The target is the probable chemoreceptor glutamine deamidase CheD from Actinomycetota.

Target sequence: MLQNETARGIGGEDPPVVLVSTGEFAIADHPSVLLTPALGSCVGVAIWDAVRMRGALAHVMLPSPGVALKDGNPDRFATVVLPKMVALLGEGLVLKRFVAKIAGGAAMFKGDTQMASIGDRNVEEVKKQLALLRVPVIAEDTGGSHARTMEFHLDTGLVVVRSYLYGIREL

Starting binder sequence: DDDDDEEEEAVMREIERKEEEFSKRVEKKFKEIKEDSDDDDFLEVMLEIIEEENHVAAVMDKLFDILRRRRRR

This is the structural model for those sequences.
Amino acid sequence: MLQNETARGIGGEDPPVVLVSTGEFAIADHPSVLLTPALGSCVGVAIWDAVRMRGALAHVMLPSPGVALKDGNPDRFATVVLPKMVALLGEGLVLKRFVAKIAGGAAMFKGDTQMASIGDRNVEEVKKQLALLRVPVIAEDTGGSHARTMEFHLDTGLVVVRSYLYGIREL
Amino acid sequence: DDDDDEEEEAVMREIERKEEEFSKRVEKKFKEIKEDSDDDDFLEVMLEIIEEENHVAAVMDKLFDILRRRRRR
Repeated sequence: MLQNETARGIGGEDPPVVLVSTGEFAIADHPSVLLTPALGSCVGVAIWDAVRMRGALAHVMLPSPGVALKDGNPDRFATVVLPKMVALLGEGLVLKRFVAKIAGGAAMFKGDTQMASIGDRNVEEVKKQLALLRVPVIAEDTGGSHARTMEFHLDTGLVVVRSYLYGIREL
Repeated sequence: DDDDDEEEEAVMREIERKEEEFSKRVEKKFKEIKEDSDDDDFLEVMLEIIEEENHVAAVMDKLFDILRRRRRR
């Protein structure tokens, strides 16, 4: 009589959550949920293959490296991580069926226009790279001055964006 | 109820304070970038600022979660 459903919790069949931290990316299959928190000026990029219910999520920090950092993580740059993600997802498949959804690119600090533009520059480079890779951006929640958390549900392609200012938005 | 309103206002003030503190730290770091800094030095400062931005964002999420949990009661 000790097999208690209550102890295992309500919704005991929650999907696996894969955390994507700053400057990282991950690839996963349904029913996983890819999650990246703390998108300020960074841009979360979700790429989905509806046929396989497989996808990737990246937490992009800057547009390009400019000068190579000796010990830096190259995946934090849009020009590096986005071609890598698409190539890994494509594993011999036709690339034109992938779609993307993006979120972030905010200007959270005040005073310096150069730093205030980093979010916009990230969004611009992400869109440029996805266009070159022939991955259409079909939804976005970018800009503004607030932080976001991005969830990417691989079984449906749904992207949920959460913020303290606007609550929940579905893409 | 008045106690819940005071707690909500206190959390909102802390959120505003964190945003202002972050803006001041970014301005300070940016002013420390010299005209003759090389690209690696500039990139490192930018990455530091972005890491701080993410930390502030995580704190904001936690503060708002506290407000949401209290309102559900």

All structures and outcomes here are computed by a structure prediction model, so real binding may differ.

## Positions 30 and 47

Q: What happens when the starting binder takes the mutations F30W and L47K?

A: The pair is expected to reduce affinity. The binder's Phe30 originally rests on the target's Gln114 and Met115, and its Leu47 on the target's Leu62 and Arg76. The variant cannot be placed reliably. Tryptophan may be too bulky, or lysine's positive charge unwelcome beside Arg76. The starting design stays.

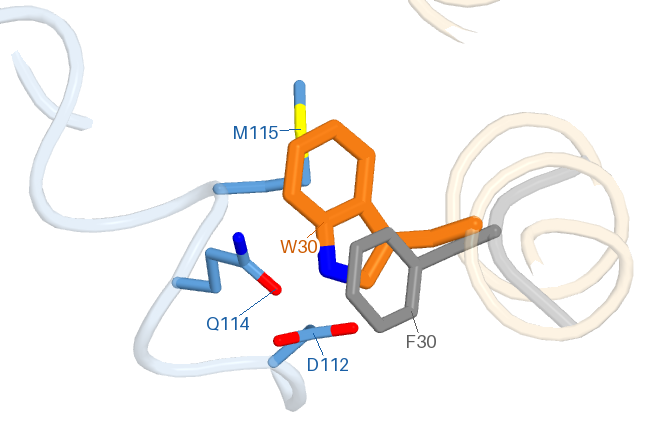
F30W is overlaid on the earlier pose near Asp112, Gln114 and Met115, with the old side chain gray, the new one orange and target residues blue. The close-ups each come from a single predicted structure, whose polar contacts are dashed; the discussion ignores those that don't recur across predictions.

## Positions 47, 49 and 54

Q: How do L47I, I49V and N54Y fare together?

A: They are predicted to be advantageous. The binder's Ile47 keeps the contacts with target Leu62 and Arg76, and Val49 keeps the one with target Met115. Where binder Asn54 hydrogen-bonded to target Thr22, tyrosine bonds to Ser21 and lies against Ser21, Thr22, Ala38 and His59. The ring's broader coverage plausibly explains the gain, although it is not tested alone. This variant becomes the best design so far.

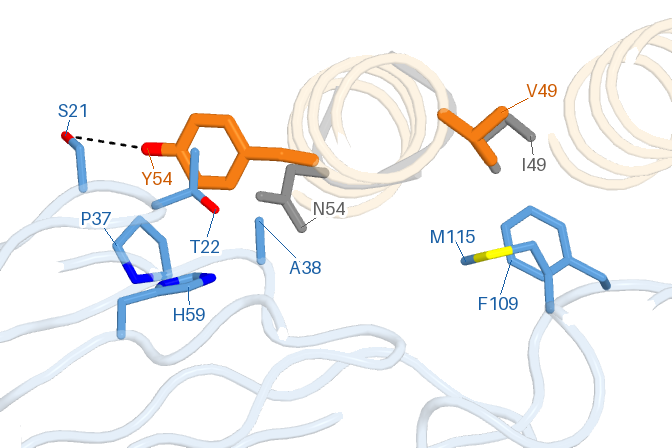
N54Y and I49V appear with target Ser21, Thr22, Ala38, His59 and Met115.

## Positions 30, 58 and 67

Q: What follows from adding F30H, A58G and L67I?

A: The calculation disfavors this variant, and it is dropped. The binder's His30 still meets target Met115 but gives up Phe30's contact with target Thr113. Binder Ile67 loses leucine's hold on target Tyr164, and position 58 only grazes target Ala38 either way. Thinner packing is a likely cause, and glycine may also loosen the second helix.

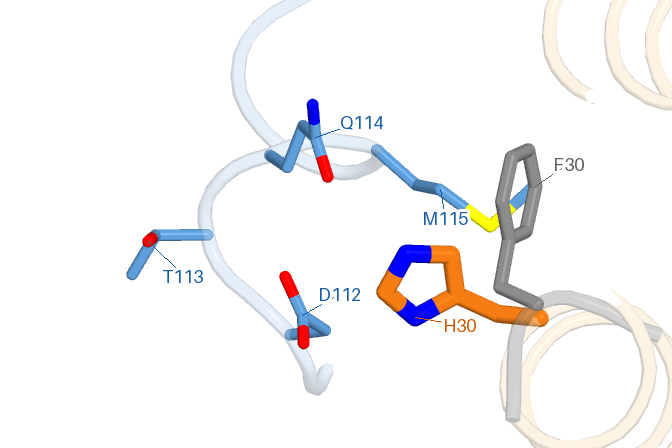
F30H is shown beside target Thr113, Gln114 and Met115.

## Positions 49 and 53

Q: What do V49Y and E53Q do to the best design so far?

A: They are computed to be strongly unfavorable and are discarded. The binder's Glu53 normally sits against target Gly40, Ser41 and Phe109, hydrogen-bonding to both the backbone and side chain of Ser41. Glutamine has a similar shape but no charge, which may weaken those bonds. Tyrosine could also crowd target Met115, where binder Val49 fits. No dependable binding mode emerges.

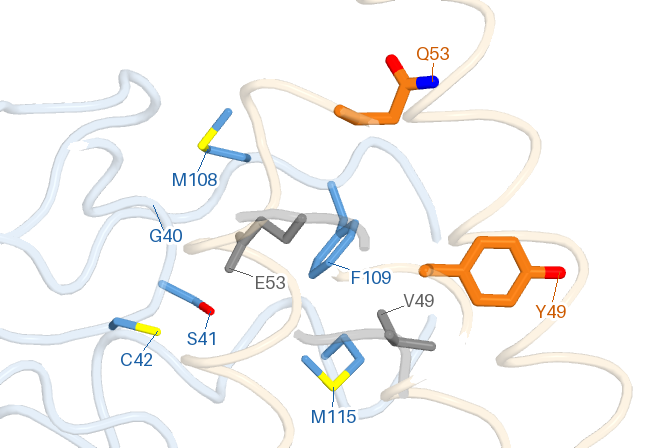
E53Q and V49Y are overlaid on the earlier pose near target Gly40, Ser41, Phe109 and Met115.

## Positions 27, 51 and 53

Q: What is the effect of combining E27K, E51L and E53L?

A: Affinity is expected to drop sharply, so none is kept. The binder's Glu27 had touched target Gly111, and its Glu51 had only brushed target Met61 and Arg76. The variant's position is uncertain, but a leucine side chain cannot make Glu53's hydrogen bonds to target Ser41. Removing so much negative charge may matter too.

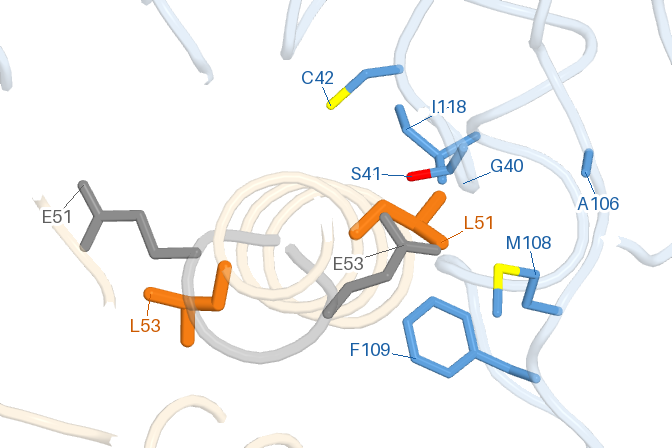
E53L and E51L are laid onto the earlier pose near target Gly40, Ser41, Met108 and Phe109.

## Positions 19 and 64

Q: How does the binder respond to E19L and F64L?

A: These mutations are predicted to be tolerated, with no real change. The binder's Glu19 has no lasting contact in the best design so far, and leucine merely skims target Met108. Binder Leu64 leans on target Tyr164 as phenylalanine did, suggesting that a ring is not essential at this stage. Neither is adopted.

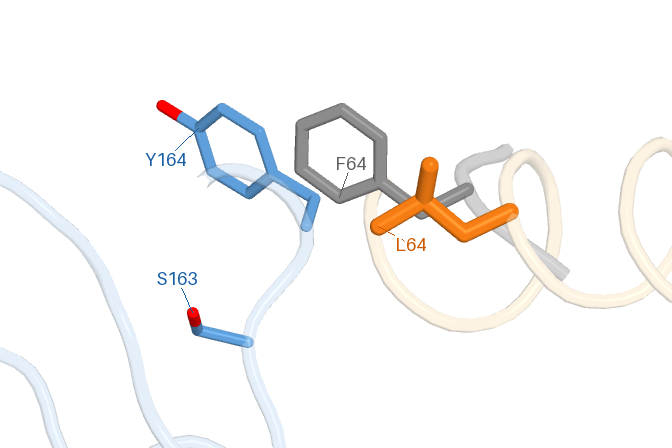
F64L is drawn with target Ser163 and Tyr164.

## Positions 46, 57 and 64

Q: What comes of M46D, A57M and F64I?

A: The trio is predicted to be damaging and is set aside. The binder's Met46 had nestled among target Leu62, Met115 and Ile118, an oily patch where burying aspartate's charge should be costly. Methionine might overfill the space between binder Ala57 and target Ala38, and isoleucine may meet target Tyr164 less well than Phe64 did. The model cannot settle on an arrangement, leaving the cause open.

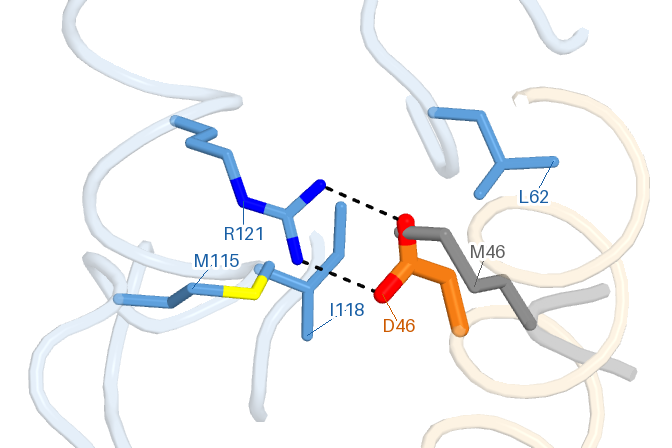
M46D is shown among target Leu62, Met115, Ile118 and Arg121.

## Positions 30 and 54

Q: What if F30H is paired with Y54F?

A: This variant is heavily disfavored by the calculation and goes no further. Y54F removes the binder hydroxyl that bonds to target Ser21, while F30H puts a more polar ring by target Thr113 and Met115. The binder no longer has a well-defined placement. It kept one in the earlier F30H variant, which casts suspicion on Y54F, though the accompanying mutations differ.

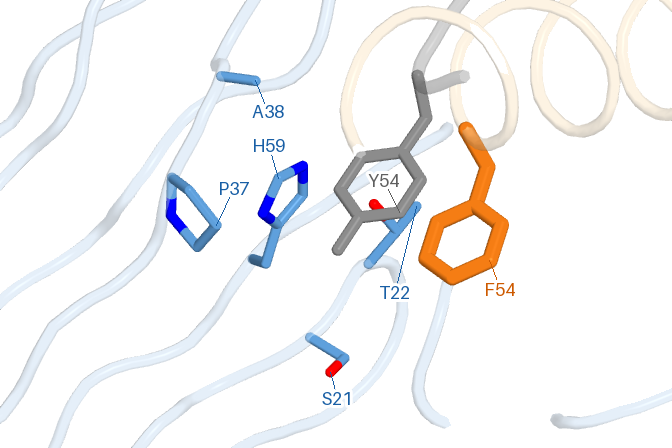
Y54F appears with target Ser21, Thr22, Ala38 and His59.

## Positions 50 and 54

Q: And how does Y54F fare alongside I50G?

A: The combination is expected to reduce affinity greatly, and the best design so far stands. The binder's Ile50 had packed against target Met61, Leu62 and Met115. Glycine would leave a cavity there and destabilize the helix, so the unresolved pose cannot be blamed on the missing hydroxyl alone.

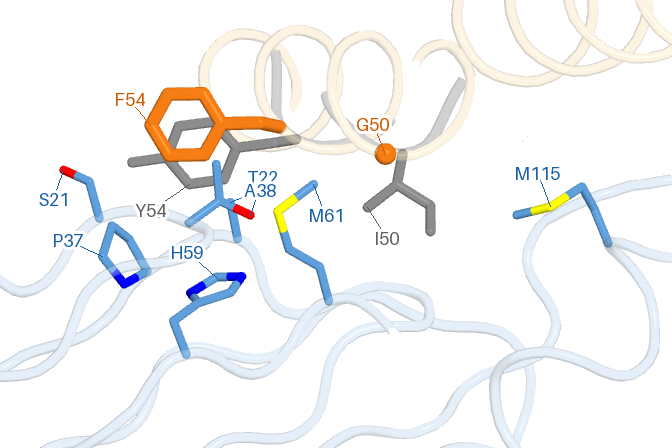
Y54F and I50G are overlaid on the earlier pose near target Ser21, His59, Met61 and Met115.

## Positions 43 and 53

Q: Where do L43D and E53H lead?

A: They are computed to be highly unfavorable and are left behind. Aspartate brings charge to the spot where binder Leu43 met the target's nonpolar Leu62, Pro65 and Phe77. Histidine probably cannot reproduce binder Glu53's bonds to target Ser41. Either could explain why no convincing complex is predicted.

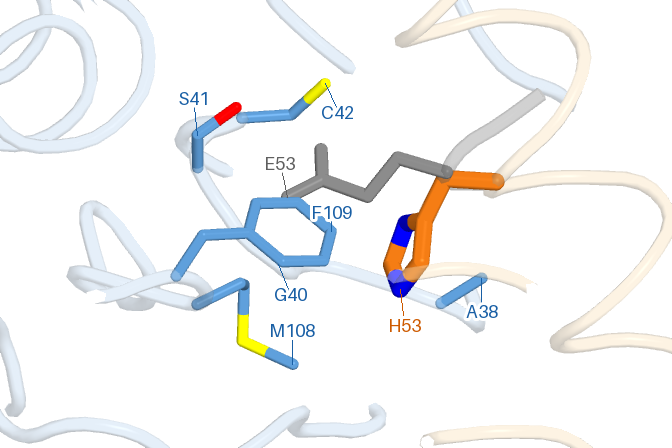
E53H is drawn near target Gly40, Ser41, Met108 and Phe109.

## Positions 23 and 61

Q: What changes with S23D and D61F?

A: Together they are expected to enhance affinity substantially. The binder's Ser23 hardly reached the target, whereas Asp23 rests on target Phe109 and hydrogen-bonds to the backbone of Lys110. Binder Asp61's hydrogen bond to target Thr149 gives way to a ring lying against Ala147, Arg148, Arg162, Ser163 and Tyr164. Arginine's long side chain offers surface that an aromatic ring can cover.

Both mutations may contribute, and both enter the best design so far. Binder Tyr54 loses its bond to target Ser21, so that bond appears dispensable here.

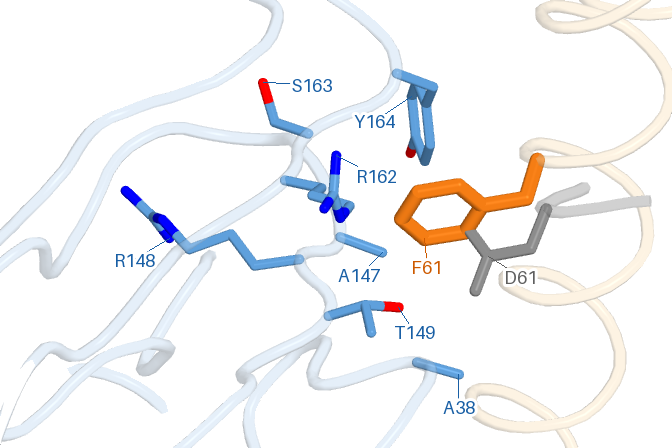
D61F is shown with target Ala147, Arg148, Thr149, Arg162 and Tyr164.

## Positions 42 and 61

Q: What happens if F42I and F61E come next?

A: The calculation disfavors them, so both phenylalanines stay. The binder's Glu61 hydrogen-bonds to target Thr149 and the backbone of Ala38 but gives up the ring's broad packing. Binder Ile42 scarcely reaches target Gln114, on which Phe42 rested. The new bonds apparently do not make up for the lost surface.

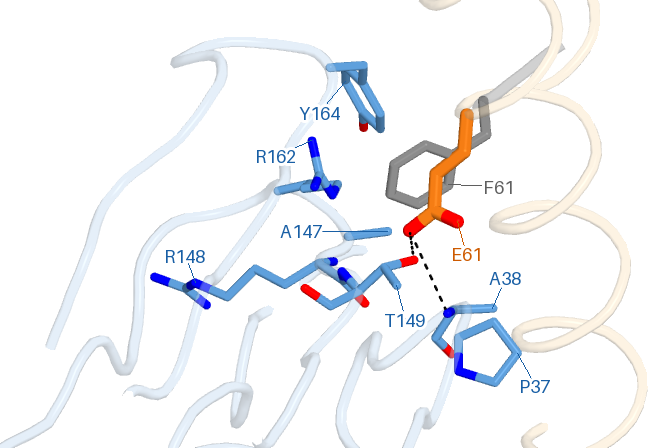
F61E appears with target Ala38, Arg148, Thr149 and Tyr164.

## Positions 30, 47 and 68

Q: How do F30A, I47D and R68Y affect the design?

A: They are predicted to be severely damaging and are not retained. Alanine removes the binder ring that covered target Thr113 and Met115. Aspartate at binder position 47 might pair with target Arg76, but would sacrifice isoleucine's nonpolar contact with Leu62. Binder Arg68 had no persistent partner. With no trustworthy pose, lost packing remains an inference.

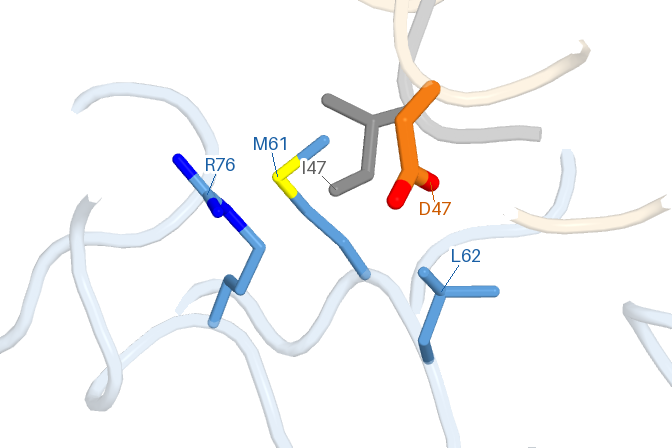
I47D is laid onto the earlier pose beside target Met61, Leu62 and Arg76.

## Positions 64 and 68

Q: What is the result of F64M with R68K?

A: This pair is computed to be unfavorable, and neither is kept. The binder's Phe64 now spans target Tyr164 and Leu165, while methionine holds only Tyr164. Neither arginine nor lysine at binder position 68 engages the target steadily. Binder Met12 picks up Leu165, but binder Phe22 and Ala57 leave target Met108, so the cost may be spread across the interface.

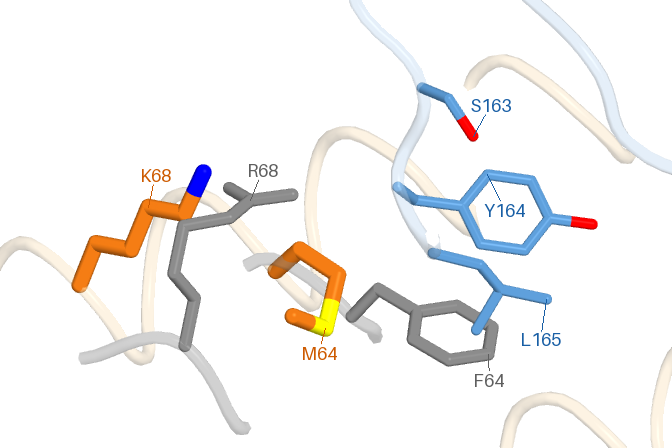
F64M and R68K are shown near target Ser163, Tyr164 and Leu165.

## Positions 46 and 47

Q: What do M46S and I47V bring?

A: Lower affinity is expected, so the variant is dropped. The binder's Ser46 loses target Met115 and only skirts Leu62 and Ile118. Binder Val47 likewise just brushes target Leu62, Leu69 and Arg76, and binder Leu43 loses target Phe77. The shorter side chains seem unable to fill this region.

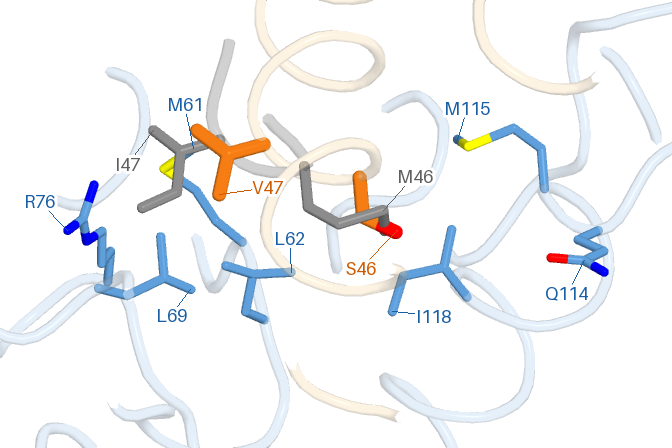
M46S and I47V appear with target Leu62, Arg76, Met115 and Ile118.

## Positions 52 and 58

Q: How do E52D and A58L compare with the best design so far?

A: They are favored by the calculation and carried forward. Binder position 52 has no steady target contact before or after. Binder Ala58 only grazed target Ala38, while leucine settles against both Pro37 and Ala38. That added nonpolar contact is the likelier source of the gain, even though binder Phe22 leaves target Met108 and binder Phe61 leaves target Arg162.

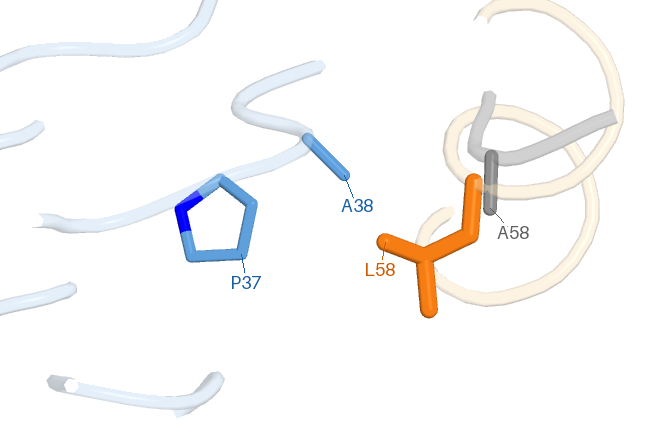
A58L is drawn beside target Pro37 and Ala38.

## Positions 51, 53 and 61

Q: What follows from E51K, E53L and F61W?

A: A large loss of affinity is expected, and the variant is rejected. Leucine again removes binder Glu53's bonds to target Ser41. Lysine at binder position 51 brings like charge near target Arg76, and tryptophan may not fit where binder Phe61 meets target Ala147, Arg148 and Tyr164. The prediction yields no reliable geometry to separate these effects.

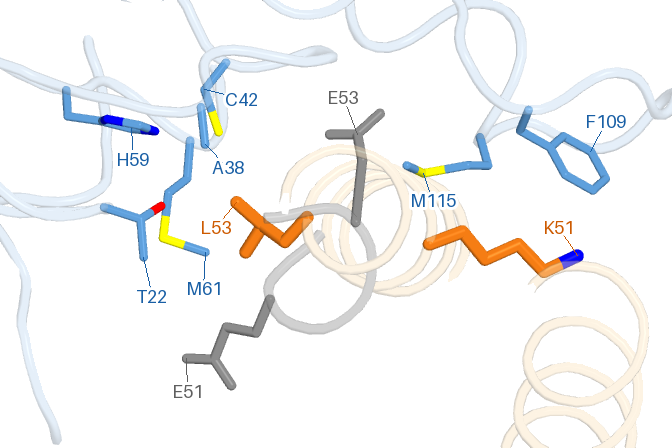
E53L and E51K are overlaid on the earlier pose near target Cys42, His59, Met61 and Phe109.

## What the target asks of a binder

The best design overall carries S23D, L47I, I49V, E52D, N54Y, A58L and D61F. It is predicted to be far more favorable than the start, with a confidently modelled interface.

Final binder sequence: DDDDDEEEEAVMREIERKEEEFDKRVEKKFKEIKEDSDDDDFLEVMIEVIEDEYHVALVMFKLFDILRRRRRR

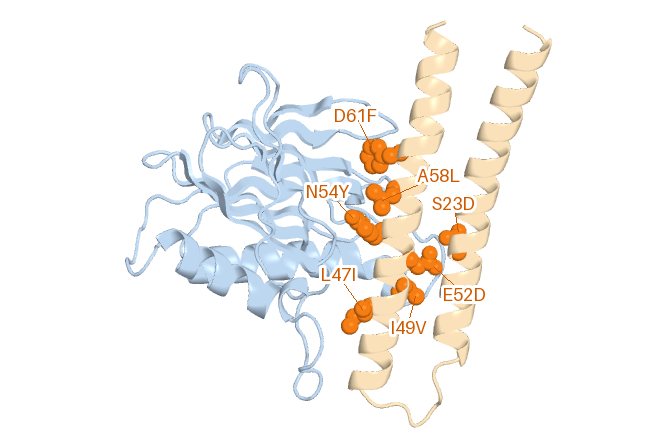
The final complex shows the target in pale blue, the binder in pale orange and the side chains that differ from the start as orange spheres.

The predictions favor a nonpolar core on the binder's second helix, with Leu43, Met46, Ile47, Val49 and Ile50 covering the target's surface around Leu62, Phe77 and Met115. They also favor keeping binder Glu53 bonded to target Ser41. Every variant replacing it is strongly disfavored, though always alongside other mutations.

Further along, the calculation prefers broad packing from binder Tyr54 by target His59, Leu58 by Pro37, and Phe61 and Phe64 around Tyr164. On the first helix, it favors binder Asp23 at the target's Lys110 backbone and Phe30 against its Met115. It argues against charged or very small side chains in the nonpolar core, and against trading aromatic packing for polar contacts.